# Designing a minibinder against a COQ9 C-terminal domain-containing protein

Our target was a COQ9 C-terminal domain-containing protein from Caenispirillum.

Target sequence: MDLIASRDAVVQRALFHVPFDGWSMKTLRHACDDEDLGPGAAERLFPGGVAEAITHFADLADRMMIEDMAADDLTGLHTPARIKRAIQLRLTRWAGDREAIRRAVATLSLPQYAGQSIRSTAKTVDAIWKAAGDQSADFSWYTKRLTLAPIYTATLLYWFEDTSEDFEDTWDFLDRQFRAVGVIPNVERRLKNAFGKLPDPRKLMPRPPKFGGQGSPFRR

Starting binder: FKFFFFFFQLFQQNPDLSSHQGAELLMRVFQELLEEAIETGDPEIITDEESVRRKFERAKRRLQ

Predicted complex (target, then binder):
């Protein structure tokens, strides 16, 4: 039995139960029963409880988004369009599960889950940049996360109540946010100048690439 | 990312706000904090709880 595959299957099954029972251990146990995993499986698969299960679902969604983007033809798309496509693919795949996802966000907004919520958001932002094929050497690690994280989070919130055809209103909202940040003259230079004074979080600044060419500025 | 922690605490304290309003508030508050951080050269403004609260309340009043 593959642990990751079992966790993937259980959280996807749980999405069906969440509208009826919320994010609870009851929901996780029902999902485990549906997957024929036997008694105590929910507690073994998710010893951190429902917050661990929600975080795992976010990781699964990130993986599926990366796979969906890799299967898509991105020829001719510039970086904002690739980011938009990744967000569209991530949200559209789960269109039938918005209520479960809304409840998941509400759960992780509680103070005791702040660390998990922050880490999960950071991982999703990194996954979006990875899926978009980020190879920019002059885009700082901090700038990429600072600008995309609020755009993604706001777009997710907007999406929860969108009743428009094919979520057209959500995509228009996303376009407006890209324009607000991306079309301001010299915005990248201004961010680079302002944040060039920032210490890397915890002084974990990545070393310059050993081979002098194309390394990620963040990898350690 | 302390910004999101403070923002969502404030958003949860305002259950009359829709998810659409929450999305608009998030972007307005973030943009105002980012502009101030760039102008002052002080990125800690974005993660300052009181600064986030002030911008949130101002932006909320503009919604009604």
């Amino acid at each position: 039995m593959d642990l990751i595959a079992s966790r993937d299957a259980v959280v996807q099954r749980a999405l069906f139960h969440v509208p009826f029972d919320g994010w609870s251990m009851k929901t996780l146990r029902h999902a485990c029963d549906d997957e024929d995993l036997g008694p105590g499986a929910a507690e073994r698969l998710f010893p951190g409880g429902v917050a661990e299960a929600i975080t795992h679902f976010a990781d699964l969604a990130d993986r599926m988004m990366i796979e969906d983007m890799a299967a898509d033809d991105l020829t001719g798309l510039h970086t904002p369009a690739r980011i938009k496509r990744a967000i569209q693919l991530r949200l559209t795949r789960w269109a039938g599960d918005r209520e479960a996802i809304r409840r998941a966000v509400a759960t992780l907004s509680l103070p005791q889950y702040a660390g998990q919520s922050i880490r999960s958001t950071a991982k999703t932002v990194d996954a979006i940049w990875k899926a978009a094929g980020d190879q920019s050497a002059d885009f700082s690690w901090y700038t990429k996360r600072l600008t995309l994280a609020p755009i993604y989070t706001a777009t997710l919130l907007y999406w929860f109540e969108d009743t428009s055809e094919d979520f057209e209103d959500t995509w228009d909202f996303l376009d407006r946010q890209f324009r607000a940040v991306g079309v301001i003259p010299n915005v990248e230079r201004r961010l680079k100048n302002a944040f060039g004074k920032l210490p890397d979080p915890r002084k974990l600044m990545p070393r310059p690439p050993k081979f002098g060419g194309q390394g990620s500025p963040f990898r350690r | 990312f302390k910004f999101f922690f403070f923002f969502f605490q404030l958003f949860q304290q305002n259950p009359d706000l829709s998810s659409h309003q929450g999305a608009e508030l998030l972007m307005r508050v973030f943009q105002e904090l980012l502009e101030e951080a760039i102008e002052t050269g002080d990125p800690e403004i974005i993660t300052d709880e009181e600064s986030v609260r002030r911008k949130f309340e101002r932006a909320k009043r503009r919604l009604q």

Every structure and binding effect you will meet here was computed, and none was measured.

## Step 1: Position 12

We begin with binder Gln12→Phe, which was expected to reduce affinity. The glutamine had only grazed target Ala106 and Ser109, whereas the ring settled against Val105 and Ala106. Farther away, binder Ile38 lost target Arg190, but the contacts offered no clear explanation.

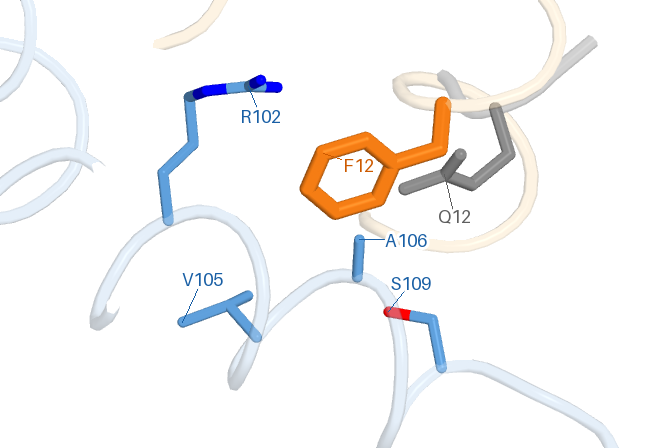
Gln12→Phe near target Val105 and Ala106, with the old side chain gray, the new one orange and target residues blue. In every panel, a dashed line is a polar contact in that particular model; the description keeps to bonds found in a majority of the models.

## Step 2: Position 5

With Phe5→His, computed binding went down. Histidine kept the phenylalanine's contacts with target Pro111 and Ala114 and added hydrogen bonds to the backbone of Leu108, Ser109 and Leu110. Perhaps those bonds did not repay the cost of taking polar groups out of water.

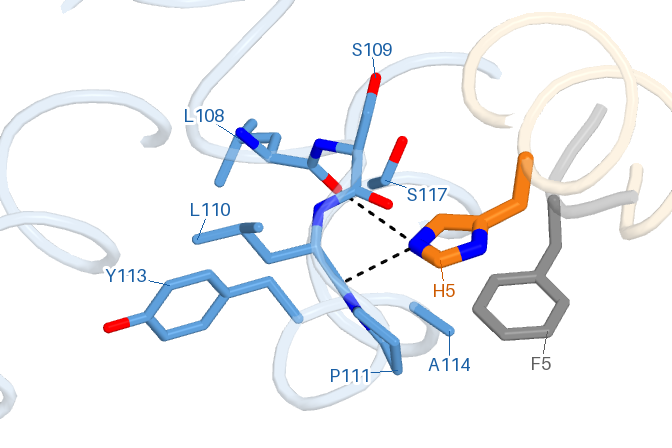
Phe5→His beside target residues Leu108 to Pro111 and Ala114.

## Step 3: Positions 19 and 27

Ser19→Thr together with Met27→Asn was predicted to bind far more weakly. Threonine lost the serine's hydrogen bonds to target Arg102 and Glu161. Asparagine hydrogen-bonded to target Gln177 but gave up Pro150, Ile151 and Ala154, a nonpolar patch well suited to methionine. Either mutation could have been responsible.

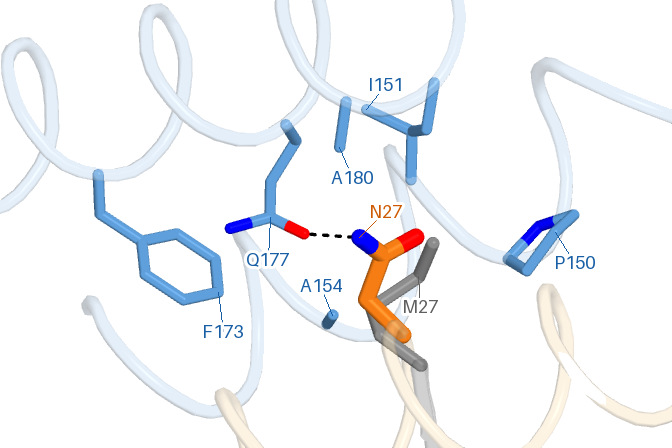
Met27→Asn among target Pro150, Ile151, Ala154 and Gln177.

## Step 4: Positions 11 and 24

Phe11→Tyr with Glu24→Arg was expected to be a much weaker binder. Either ring at position 11 just brushed target Leu157. Glu24, though, had rested on target Phe173 and formed a salt bridge with Arg176. Arginine broke that bridge and put like charges near each other, a plausible cause, although it was not tested alone.

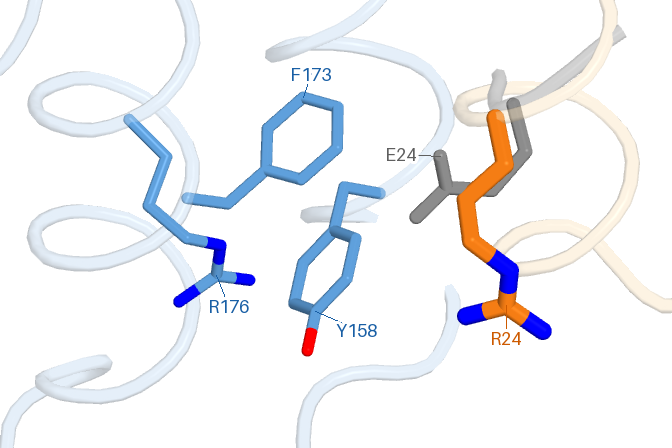
Glu24→Arg near target Phe173 and Arg176.

## Step 5: Positions 19 and 46

Next came Ser19→Phe and Ile46→Leu, a pair expected to enhance affinity. Phe19 gave up the serine's hydrogen bond to target Arg102, but kept the backbone bond to Glu161 and lay against Arg102, Leu157, Phe160 and Glu161. Leu46 touched target Leu146 more lightly than isoleucine had, and skimmed Phe195. The ring's broader burial was the likelier benefit, though we cannot separate the two. Both mutations entered the parent sequence.

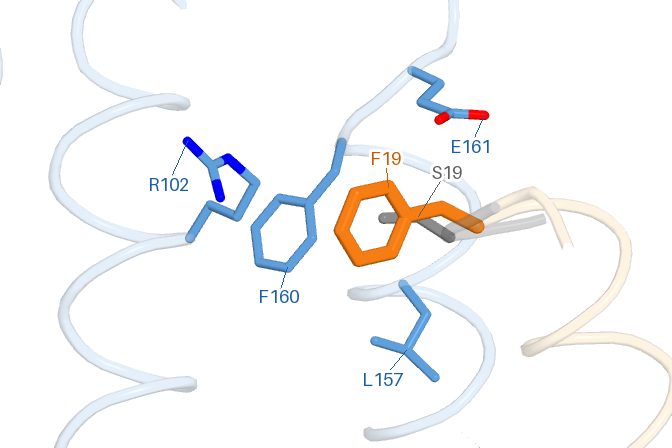
Ser19→Phe among target Arg102, Leu157, Phe160 and Glu161.

## Step 6: Positions 18 and 46

Computed binding fell sharply with Ser18→Tyr and Leu46→Met. Position 18, in a loop, stayed marginal to target Glu161, and methionine lost the leucine's faint touch on Phe195. Binder His20 also lost its hydrogen bond to the backbone of target Tyr158, so a neighboring contact may have been what suffered.

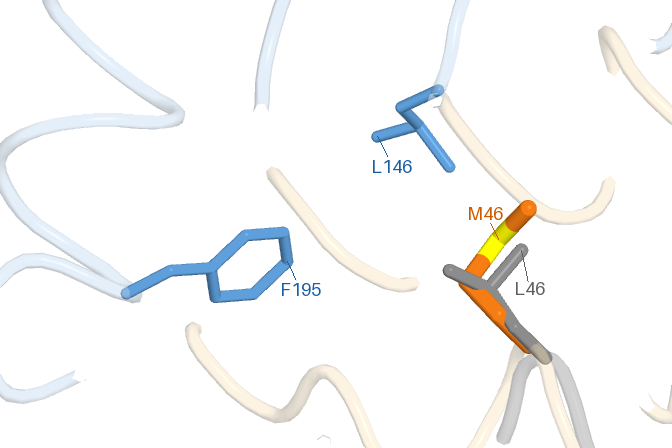
Leu46→Met near target Leu146 and Phe195.

## Step 7: Position 27

Met27→Trp was expected to reduce affinity greatly. Tryptophan kept target Pro150, Ile151 and Gln177, reached Ala180 and Val181, and hydrogen-bonded to Gln177. But notice that, like asparagine earlier, it lost Ala154. A flexible methionine probably fitted this spot in a way a broad, rigid ring could not.

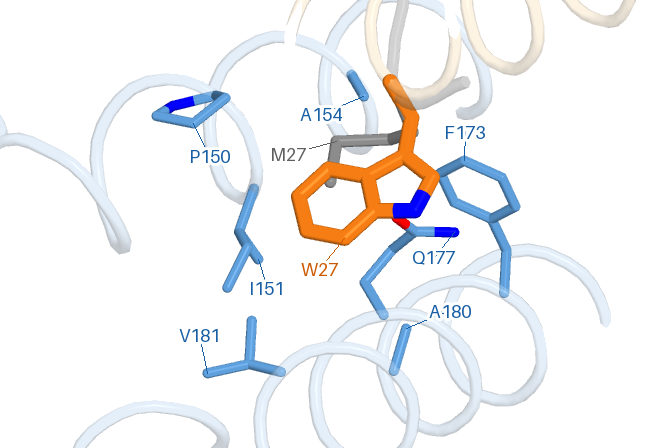
Met27→Trp among target Pro150, Ile151, Ala154, Gln177, Ala180 and Val181.

## Step 8: Positions 4 and 23

The design carrying Phe4→Ile and Ala23→Pro was predicted to bind much more weakly. It could not be placed reliably on the target, so we have no new contacts to read. Previously, Phe4 had covered target Ala149, Pro150 and Thr153, and Ala23 had nestled among Ala154, Leu157, Tyr158 and Phe173. Proline lacks the backbone hydrogen a helix relies on, making it the natural, if unproven, suspect.

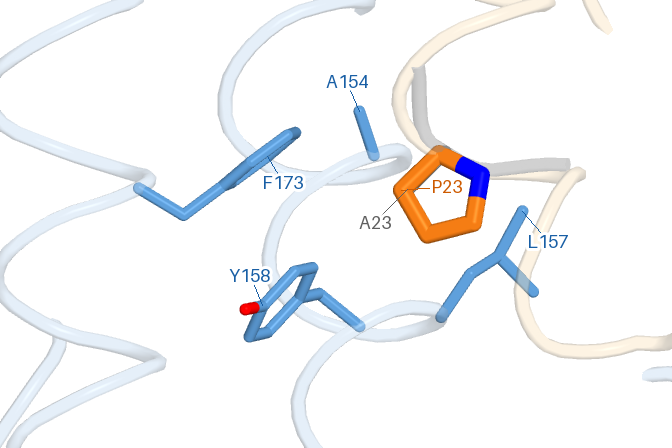
Ala23→Pro among target Ala154, Leu157, Tyr158 and Phe173.

## Step 9: Position 1

With Phe1→Gln, computed binding went up, and the mutation joined the parent sequence. The phenylalanine had leaned on target Ile118, Ala122 and Ala149, while glutamine only brushed Ile118. So the contacts did not explain the gain.

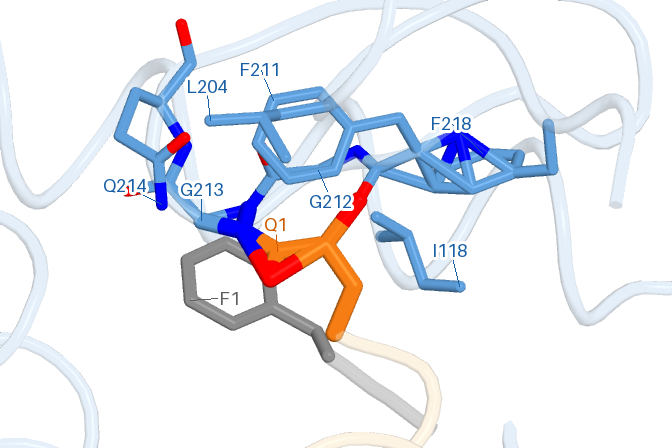
Phe1→Gln near target Ile118 and Phe218.

## Step 10: Position 26

Leu26→Val was expected to be a weaker binder. Valine met the same target residues, Pro150, Thr153 and Ala154, yet binder Glu24 lost both Phe173 and its salt bridge to Arg176. Shorter and less comfortable in a helix, valine may have changed how the binder's second helix sat.

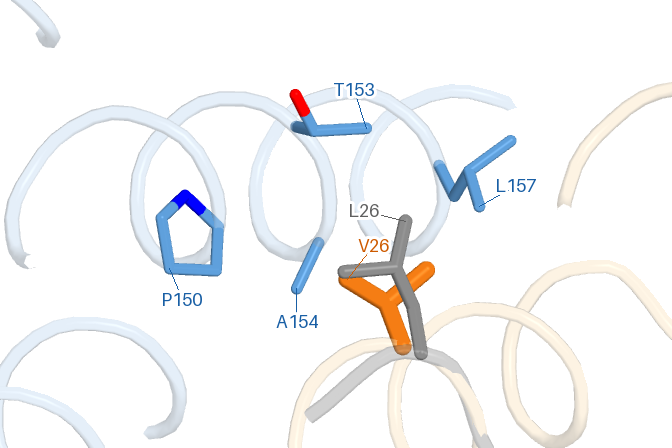
Leu26→Val against target Pro150, Thr153 and Ala154.

## Step 11: Position 8

Phe8→Ile left computed binding about the same, so the parent sequence stood. Isoleucine kept target Leu157 and traded Thr153 for Val105 and Ser109. Apparently another nonpolar side chain could stand in for the ring.

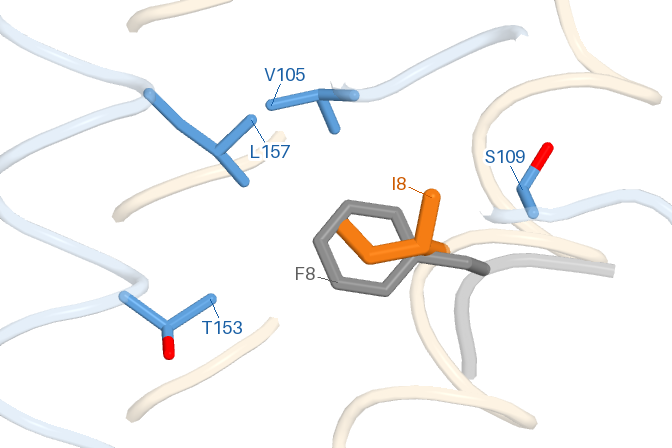
Phe8→Ile among target Val105, Ser109, Thr153 and Leu157.

## Step 12: Position 9

Gln9→Met was predicted to make little difference to affinity and was not kept. Neither side chain made a lasting contact with the target, which fitted that result.

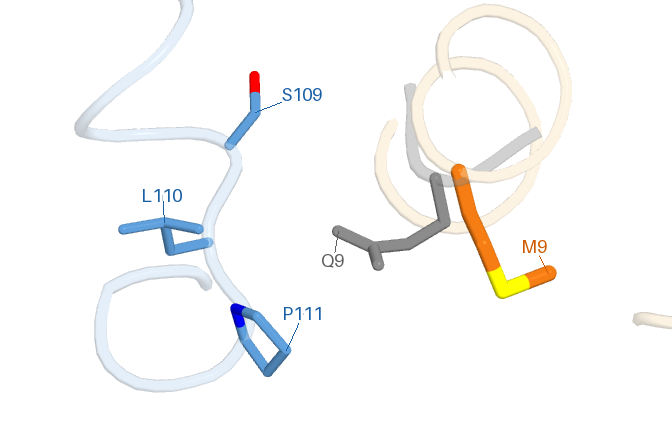
Gln9→Met near target Ser109, Leu110 and Pro111.

## Step 13: Positions 5 and 18

For Phe5→Asn with Ser18→Leu, computed binding went down steeply. Asparagine kept target Ala114 but lost Pro111, and leucine, like serine, hardly reached Glu161. The bond from binder His20 to the target Tyr158 backbone disappeared too. You have seen both themes before, a polar residue at 5 and a bulkier one at 18, and either could have hurt.

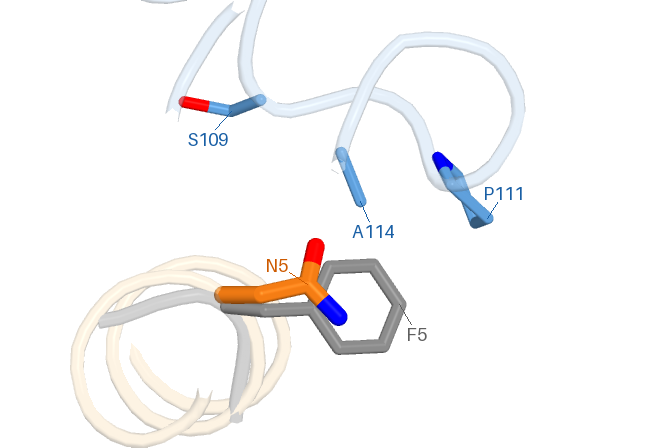
Phe5→Asn near target Ser109, Pro111 and Ala114.

## Step 14: Position 8

Phe8→Asp was predicted to bind more weakly. Aspartate left target Thr153 and Leu157, instead touching Pro217 and hydrogen-bonding to the backbone of Phe218. Binder Phe5 also lost target Pro111, but that had happened with isoleucine at no evident cost. The comparison suggested that position 8 needed nonpolar character.

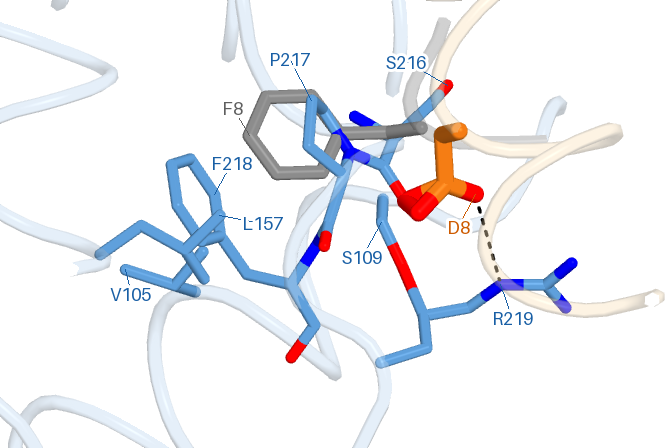
Phe8→Asp with target Leu157, Pro217 and Phe218.

## Step 15: Positions 1 and 4

Gln1→Met with Phe4→Pro was expected to enhance affinity, and both were kept. Where glutamine had grazed target Ile118, methionine lay against Thr121, Ala122, Arg145 and Ala149. Proline retained only Thr153 from the old ring's contacts, while binder Phe3 took up target Pro150, and Phe5 exchanged Pro111 for Ser109 and Ser117. Proline is usually easier to accommodate near the start of a helix. The whole segment seemed to resettle, so neither mutation alone gets the credit.

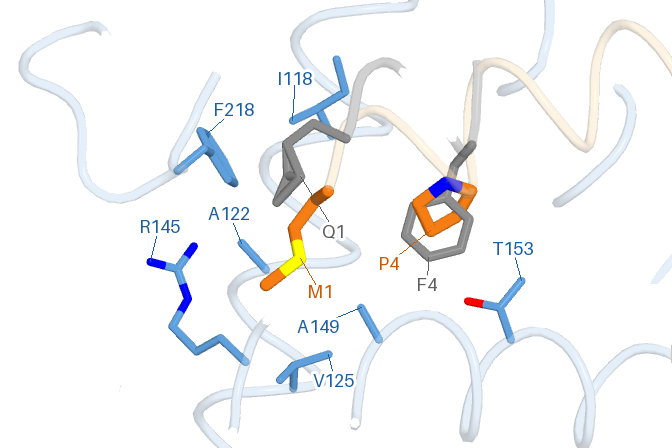
Gln1→Met and Phe4→Pro near target Ala122, Arg145, Ala149 and Thr153.

## The resulting design

That step gave the best design overall, with Phe1→Met, Phe4→Pro, Ser19→Phe and Ile46→Leu relative to the start. It was predicted to bind far more tightly, with a confidently modelled interface.

Final binder: MKFPFFFFQLFQQNPDLSFHQGAELLMRVFQELLEEAIETGDPEILTDEESVRRKFERAKRRLQ

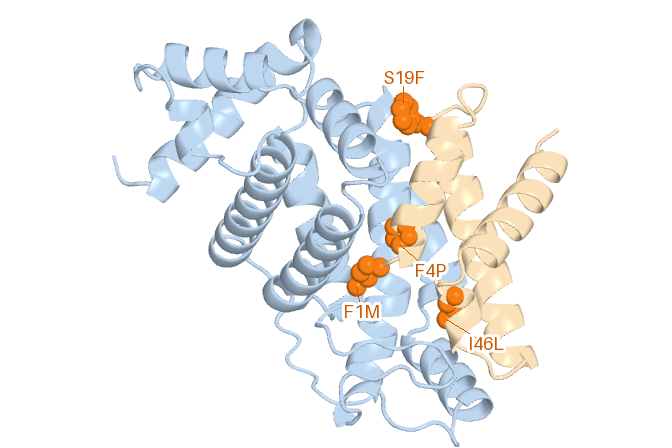
The final complex, with the target pale blue, the binder pale orange and side chains that differ from the start as orange spheres.

## What this target wants

The predictions favored a largely nonpolar face on the binder's second helix: little Ala23 against target Ala154 and Tyr158, with Leu26, flexible Met27 and Phe30 around target Pro150. At one end they favored Phe19 by target Leu157 and Phe160, which arrived alongside Leu46. The polar anchors were His20, bonded to the target Tyr158 backbone, and acidic Glu24, facing target Arg176.

Toward the binder's N-terminus, they favored Met1 paired with Pro4, phenylalanine at 5, and phenylalanine or isoleucine at 8.

They disfavored histidine at 5, aspartate at 8, phenylalanine at 12, valine at 26 and tryptophan at 27. Bulk at 18, proline at 23 and arginine at 24 also looked risky, though each was tried only with another mutation. And remember that extra contacts or hydrogen bonds did not, by themselves, mean tighter predicted binding.